# Fitting a minibinder to a SigE family sigma factor

The surface this binder covers is a stretch of leucines and aromatic side chains, bordered by arginines and acidic residues, with the target's C-terminal tail along one edge. The target is a SigE family RNA polymerase sigma factor, a type of protein that helps bacterial RNA polymerase recognize promoters.

Target sequence: MSPDLEQSFDEFVAGRYTALRRTGYLLSGDWHLAEDLVQITLVKLYARWPRLRDPESAAGYARTTLVRSYIDTRRRRRSHEVTAPDVPDAPGAGASEDPERRLALLSALAQVTPAYRAALVLRFWEDQTIEATAAVLRQSTGTVKSNTSRGLAQLRTILGDSLHEIAAL

The binder has 73 residues and three helices, the second of which makes most of the contacts.

Starting design: MTYEELKEAAFETARRHPGDKELRFLLYASVDYALIEESEEEGLSEEEFDRKYEELHREFKELREELRRLAAQ

The predicted pose of the binder on its target:
């Protein structure tokens, strides 16, 4: 890869690393696994970099790679559920953000069934359509709709009336 | 509170906090769930539910674009 291409790669990664790690954590509930998923994603992104023509294509590729790497990791390892999140360096949040809301969301998503959680994260965190979510997850759109509905039901149970109260703020 | 009232309140709350991604997630989830609840309570046909769900999706997309603009100010 040429020096100019390597510079653009480094700049892209520097601008998106924290967001990729956050998505990895939302998917897995595990900061160590999230970091591993990001590293896998970056290795694959680097190899693809000369063929990617713009930042949106690169962001889409990274998202798909991160999510599919997570799915592959779960299949191969059949690992036990994460017992507790590691204590990461939390990204610096502005004083105006609500850290309690952030913690509540992260904690609640960690309790949702992993397949349903993946649908929720893509649909509502990554702002992907049902069709785009289905493509990333290699599922039918019907499965994405069903998993979204079931994930929302679990999330409602975990958060209780807080979900409606947040909307009324 | 009806589904429509909840949706309007949630969208107004999101506009007051356009850069807050965690809040946006929770607001989208609450509105989507409220539509599911209304469908079950009202006994909506599959066709009527699909139509309302597609409409909600278009409204989420429009709101996201608006929130991006507001956050850039």
């Amino acid at each position: 890869m040429s020096p100019d291409l390597e510079q653009s790669f480094d700049e892209f990664v520097a601008g998106r690393y924290t967001a990729l790690r956050r998505t990895g954590y939302l998917l897995s509930g595990d900061w160590h696994l999230a970091e591993d998923l990001v590293q896998i994603t970056l290795v694959k992104l680097y190899a693809r970099w000369p063929r990617l023509r713009d930042p949106e294509s690169a962001a889409g590729y990274a998202r798909t790679t991160l999510v599919r790497s997570y799915i592959d990791t779960r299949r191969r390892r059949r690992s036990h559920e994460v017992t507790a999140p590691d204590v990461p360096d939390a990204p610096g949040a502005g004083a105006s953000e609500d850290p309690e809301r952030r913690l509540a969301l992260l904690s609640a998503l960690a309790q949702v069934t992993p397949a349903y959680r993946a649908a929720l994260v893509l649909r509502f965190w990554e702002d992907q359509t049902i069709e785009a979510t289905a493509a990333v997850l290699r599922q039918s759109t019907g499965t994405v709709k069903s998993n979204t509905s079931r994930g929302l039901a679990q999330l409602r149970t975990i958060l209780g009336d807080s979900l409606h109260e947040i909307a009324a703020l | 509170m009806t589904y429509e009232e909840l949706k309007e309140a949630a969208f107004e709350t999101a506009r007051r906090h356009p850069g807050d991604k965690e809040l946006r997630f929770l607001l989208y989830a609450s509105v989507d769930y409220a539509l599911i609840e209304e469908s079950e309570e009202e006994g909506l046909s599959e066709e009527e539910f699909d139509r309302k769900y597609e409409e909600l999706h278009r409204e989420f997309k429009e709101l996201r674009e608006e929130l991006r603009r507001l956050a850039a100010q």

All structures and outcomes here are computed, not measured. Each step applies script-chosen edits to the baseline, the best binder so far, and is compared with it.

## Step 1: L23D

With L23D, the binder likely ranks below the baseline in predicted binding. On helix 2, the leucine rests against target R101. Aspartate forms a salt bridge with that arginine, but binder D20 loses its own bridge to it, and binder R24 loses one to target D127. The new charge may simply compete for an occupied partner. The edit is dropped.

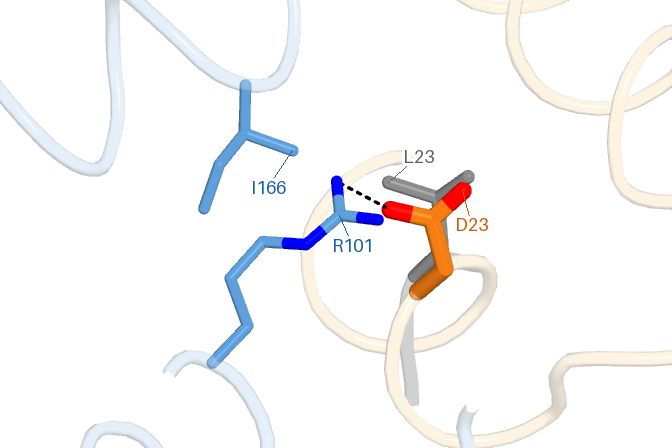
L23D near target R101 and I166, with the old side chain gray, the new one orange and target residues blue. Throughout, dashed lines are the polar contacts of just the one model drawn; the text follows the consensus of the predictions, so the two can differ.

## Step 2: A10Q/A29I

Per the model, A10Q/A29I probably lowers affinity. Position 10 on helix 1 touches target A167 either way. On helix 2, isoleucine presses against target L152, L155 and L163, which alanine only grazes. Yet binder R16, E22 and L27 lose contacts with target L169, L105 and I166, respectively, so added bulk may shift the fit. The baseline stands.

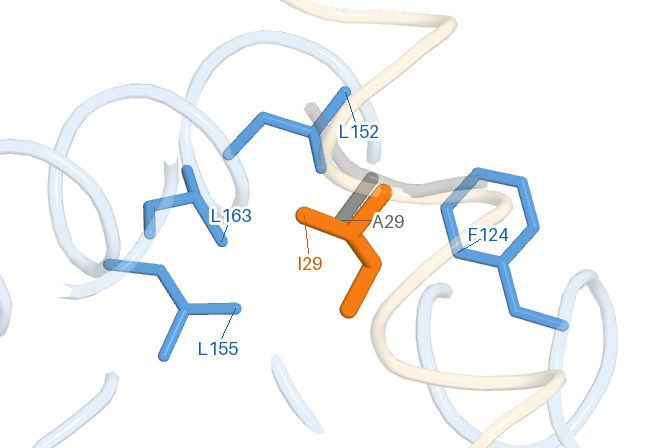
A29I beside target F124, L152, L155 and L163.

## Step 3: R24K/F25V/Y53V

Here R24K/F25V/Y53V sharply lowers predicted binding, and the binder cannot be placed reliably. In the baseline, F25 on helix 2 nestles among target L105, L109, L120, F124 and W125. Binder R24 pairs with target D127, while Y53 on helix 3 hydrogen bonds to target R123. Valine may underfill the hydrophobic pocket around position 25, though that effect is not isolated. None is kept.

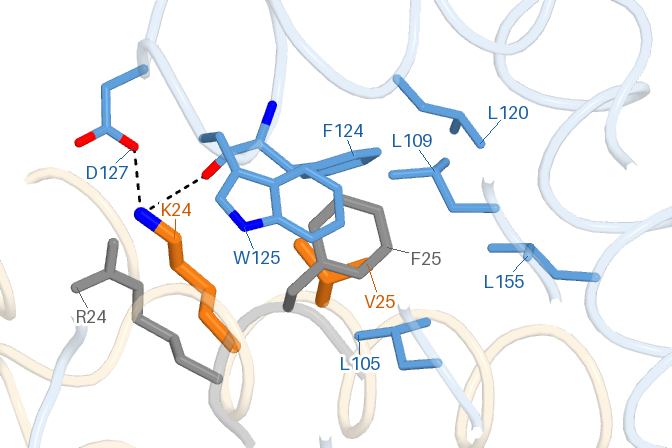
F25V and R24K with target L105, L109, L120, F124, W125 and D127.

## Step 4: E22N/S30V/Y33W

With E22N/S30V/Y33W in place, the binder is expected to bind better. All three sit on helix 2. Position 22 gives up salt bridges to target R22 and R102, but gains a hydrogen bond to target E97 and contact with R101. Binder D20 now also reaches target E97 and the D98 backbone, so a neutral amide may suit this acidic loop.

Binder V30 still meets target L163, and W33 still meets target L152, A153 and R156, each offering more nonpolar surface. Some contacts with the target's tail disappear. No single edit can take the credit, and all three enter the baseline.

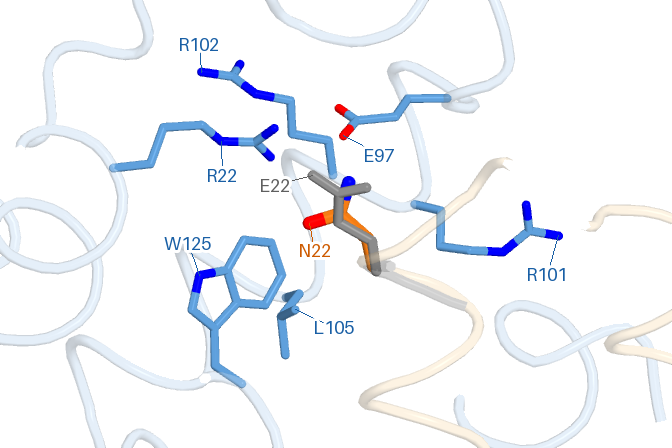
E22N among target R22, E97, R101, R102, L105 and W125.

## Step 5: T13A/Y53D

If you make T13A/Y53D, predicted binding goes up. On helix 1, alanine preserves the contact with target A168, which binder L23 now touches and binder R16 hydrogen bonds through its backbone. On helix 3, aspartate trades tyrosine's contacts with target R123 and I130 for a salt bridge to R123, while binder H57 shifts from R123 toward target D127. A snugger tail, better charge pairing or both could be responsible. Both edits carry forward.

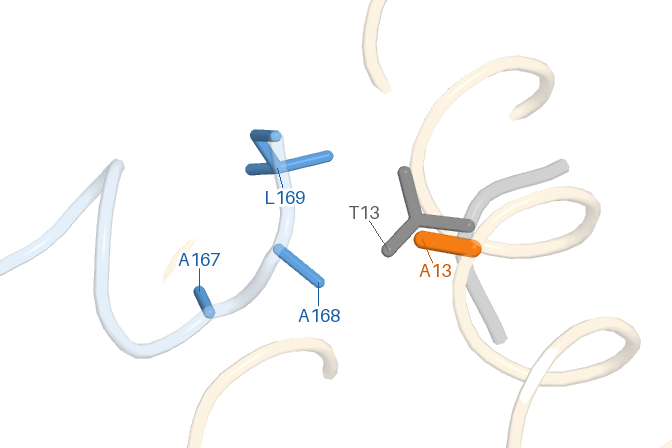
T13A next to target A167, A168 and L169.

## Step 6: A29L/H57N

For A29L/H57N, predicted binding heads steeply downward, leaving no trustworthy complex. Binder A29 only brushes target F124, L152 and L155, but light contact need not mean room for leucine. On helix 3, H57 lies along target D127, Q128 and T129 and hydrogen bonds to the D127 backbone, which asparagine may fail to reproduce. Both edits are discarded.

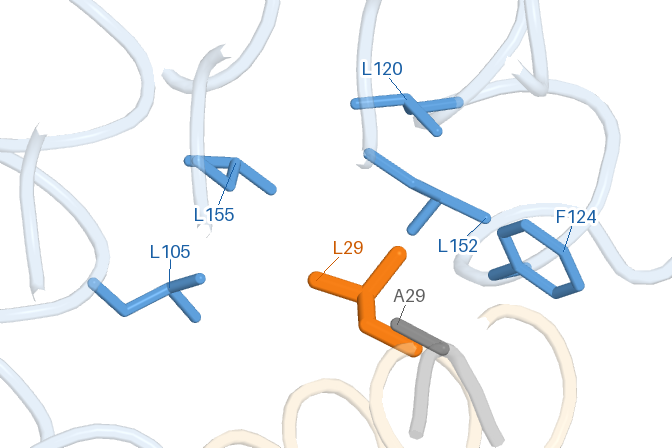
A29L with target L105, L120, F124, L152 and L155.

## Step 7: L23I/R24L/R64E

With L23I/R24L/R64E, the design likely falls far below the baseline in modelled binding, and its placement is uncertain. Binder L23 had touched target R101, A167 and A168, while R24 had no consistent partner. R64 on helix 3 had formed a salt bridge with target D127, so reversing its charge could introduce repulsion. The baseline is unchanged.

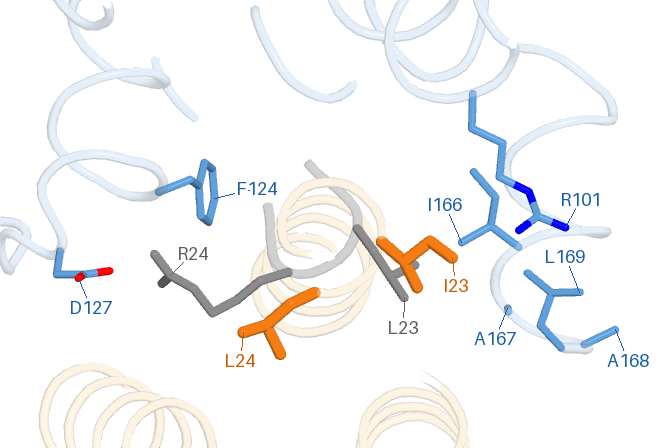
L23I and R24L near target R101, F124, D127 and I166 through L169.

## Step 8: F25W/A29L

According to the model, F25W/A29L probably cuts affinity severely. No dependable arrangement emerges. The edits enlarge side chains one helical turn apart, both facing the hydrophobic surface around target F124, so crowding is plausible. Because A29L also appears in step 6, tryptophan cannot be blamed alone. Neither is retained.

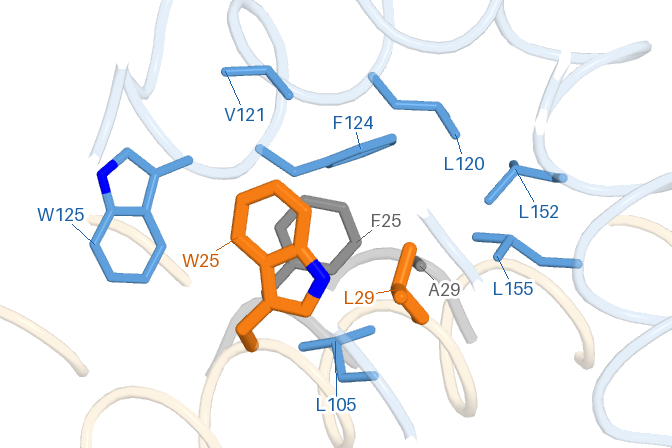
F25W and A29L among target L105, L120, F124, W125, L152 and L155.

## Step 9: D32N/I36A/D50E

Here D32N/I36A/D50E lowers computed binding. On helix 2, asparagine at 32 stays against target F124 but loses the salt bridge to R123 and contact with L152. Alanine at 36 no longer reaches target S149. Position 50 on helix 3 keeps its bridge to target K145, making the helix 2 losses the likelier explanation. The edits are dropped.

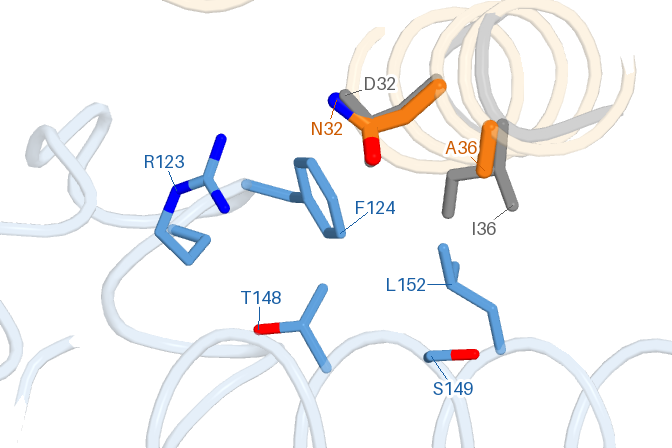
D32N and I36A beside target R123, F124, S149 and L152.

## Step 10: D20N/Y28D

With D20N/Y28D in place, the binder is predicted to bind much worse and has no clear docking position. D20, in the loop before helix 2, had engaged target E97, D98 and R101, and asparagine lacks the charge for the R101 salt bridge. At 28, a carboxylate replaces a ring that lay against target F124. Either could be costly, and neither stays.

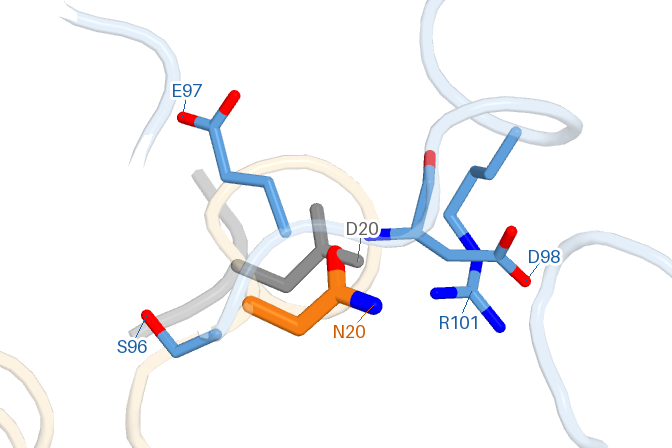
D20N, overlaid on the earlier design's pose, near target S96, E97, D98 and R101.

## Step 11: D20G/I36E

If you make D20G/I36E, expected binding drops steeply, and the complex is too uncertain to read. Glycine removes the side chain that pairs with target R101 and may loosen the binder's loop. Glutamate puts a charge where isoleucine met target S149. The baseline holds.

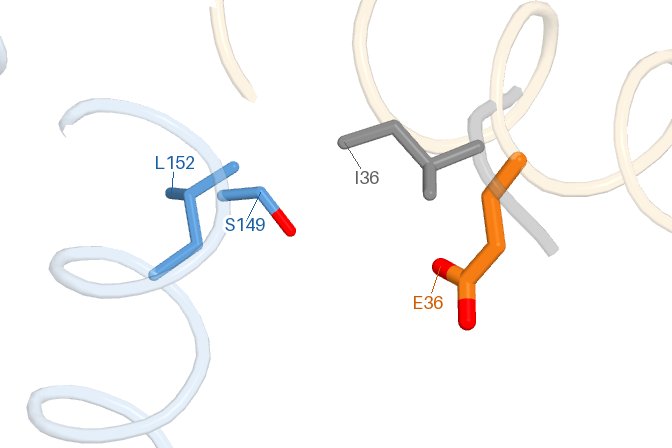
I36E, overlaid on the earlier design's pose, beside target S149 and L152.

## Step 12: D20N/F25V

For D20N/F25V, the predicted direction is sharply downward, again without a reliable placement. The pair removes both the charge facing target R101 and the ring in the pocket by target F124 and W125. Each edit has appeared in an earlier large loss, but never alone, so their shares remain unknown. Both are discarded.

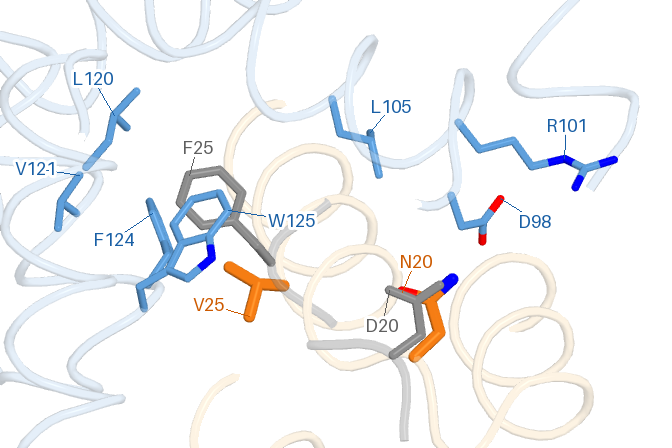
F25V and D20N with target D98, R101, L105, L120, F124 and W125.

## Step 13: L23F/D50Y

With L23F/D50Y, the binder likely ranks far below the baseline in predicted affinity. Phenylalanine stays by target R101 but exchanges A167 and A168 for I166. Binder A13 and L27 also lose tail contacts, although V30 gains one. Tyrosine at 50 touches target I130 and forfeits the K145 salt bridge. A disturbed tail and a missing charge pair may both contribute. Neither edit is kept.

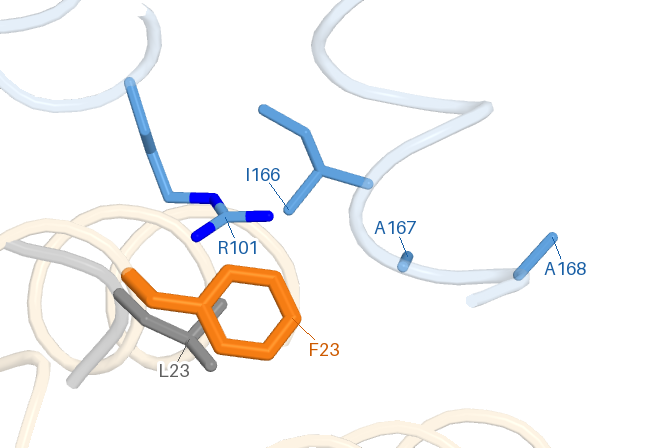
L23F against target R101, I166, A167 and A168.

## Step 14: A10L/V30W/W33V

Per the model, A10L/V30W/W33V probably weakens affinity greatly. Binder L10 and W30 both lean on target L169, and W30 adds target H164. However, binder A13, R16 and L23 all let go of target A168, and the smaller V33 loses target A153. The new bulk seems to rearrange the tail at the expense of existing contacts. The baseline remains.

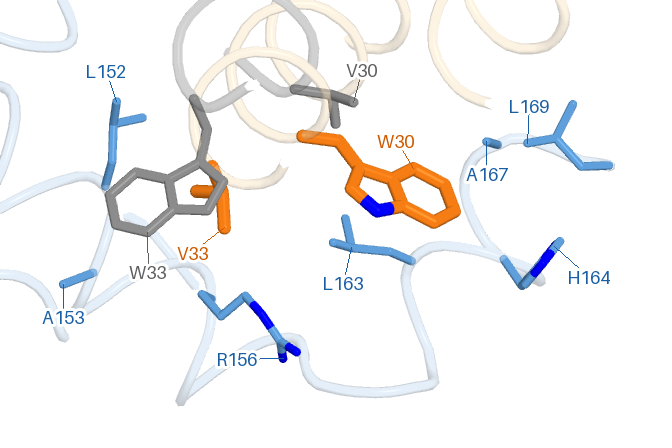
W33V and V30W with target L152, A153, R156, L163, H164 and L169.

## Step 15: A10E/G19K/L23Y

Here A10E/G19K/L23Y strongly reduces modelled binding. Binder E10 gains a hydrogen bond to target H164, and Y23 gains one to the target's A167 backbone. In the loop, lysine touches target S96 where glycine made a backbone hydrogen bond. Binder A13 and R16 again lose target A168, and N22 loses target R101. The new bonds apparently do not compensate, and the edits are dropped.

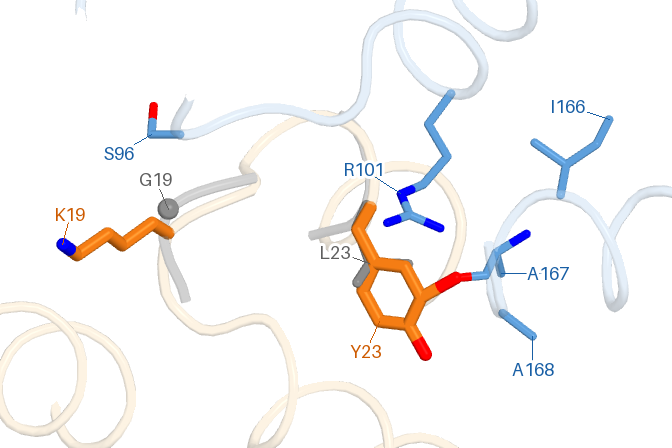
L23Y and G19K near target S96, R101, A167 and A168.

## Step 16: F25D/L27Y

With F25D/L27Y in place, the binder is expected to bind far worse, and no credible bound structure results. Aspartate would put a charge in the hydrophobic pocket that binder F25 fills, which usually carries a heavy desolvation cost. Tyrosine also enlarges the helix 2 side chain facing target A167 and L169. Neither carries forward.

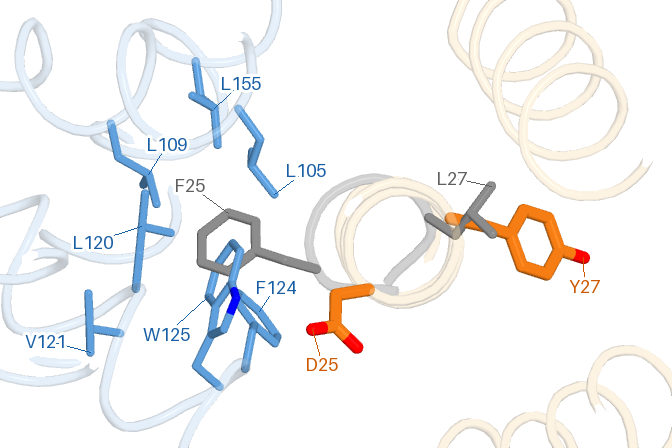
F25D and L27Y with target L105, L109, L120, F124 and W125.

## Step 17: N22G/Y28V/W33L

If you make N22G/Y28V/W33L, predicted binding plunges and the binder's position is unresolved. All three edits shrink helix 2 side chains. Glycine removes the amide that bonds to target E97 and may destabilize the helix. The others remove rings lying against target F124 and against L152, A153 and R156. The baseline stays.

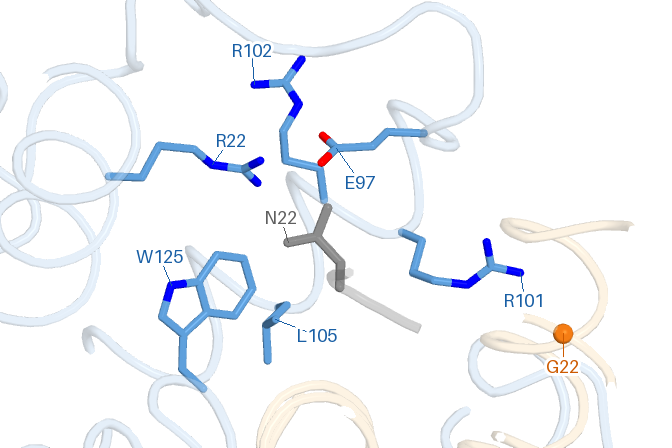
N22G, overlaid on the earlier design's pose, among target R22, E97, R101, R102, L105 and W125.

## Step 18: D32E

For D32E, predicted binding moves upward. Like aspartate, glutamate forms a salt bridge with target R123 and touches F124 and L152, so the contacts do not explain the gain. Its extra methylene may let the same interactions adopt a better geometry. The edit joins the baseline.

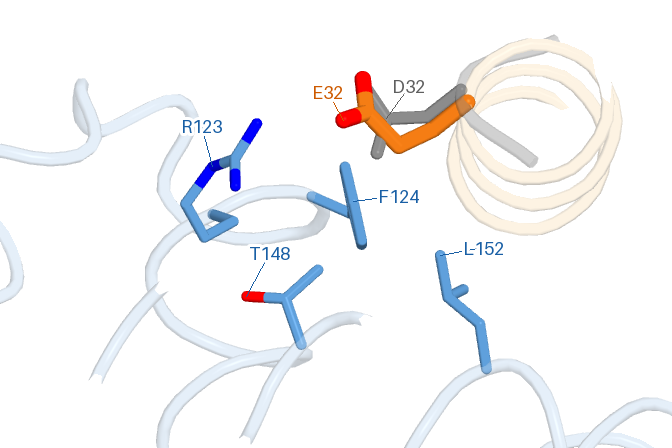
D32E beside target R123, F124, T148 and L152.

## The final design

The best design carries T13A/E22N/S30V/D32E/Y33W/Y53D and ranks far above the start in predicted binding, with a confidently modelled interface.

Final sequence: MTYEELKEAAFEAARRHPGDKNLRFLLYAVVEWALIEESEEEGLSEEEFDRKDEELHREFKELREELRRLAAQ

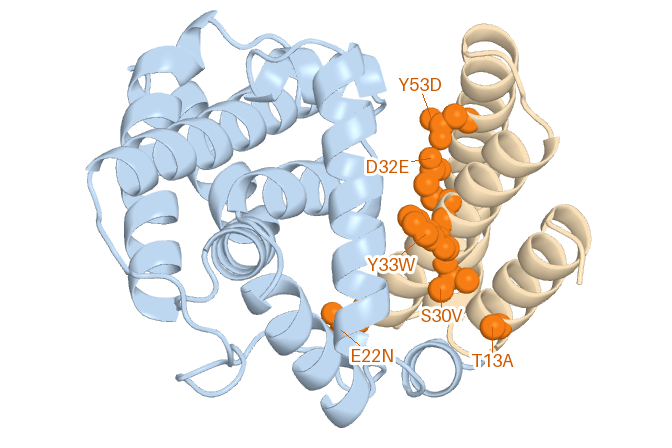
The final complex, with the target pale blue, the binder pale orange and side chains that differ from the start as orange spheres.

## What this target wants from a binder

The predictions favor a hydrophobic face on helix 2: phenylalanine at 25 in the pocket lined by target L105, L109, L120, F124 and W125, aromatic rings at 28 and 33, and aliphatic side chains at 23, 26, 27 and 30 toward the target's C-terminal end. Binder A13 and R16 help hold that tail at A168.

Around this core, they favor matched polar groups. Binder D20 pairs with target R101, and neutral N22 bonds to target E97. Binder E32 and D53 share target R123, binder E46 and D50 meet target K145, and binder R64 meets target D127. Glutamate over aspartate at 32 is the only gain traced to a single edit.

The predictions disfavor shrinking or charging position 25, enlarging alanine 10 or 29, replacing leucine 23, and removing the acids at 20, 32 or 50. Most of these warnings come from combined edits, so they are tentative for any one position. New contacts repeatedly accompany weaker predicted binding when existing ones are lost, especially along the target's tail.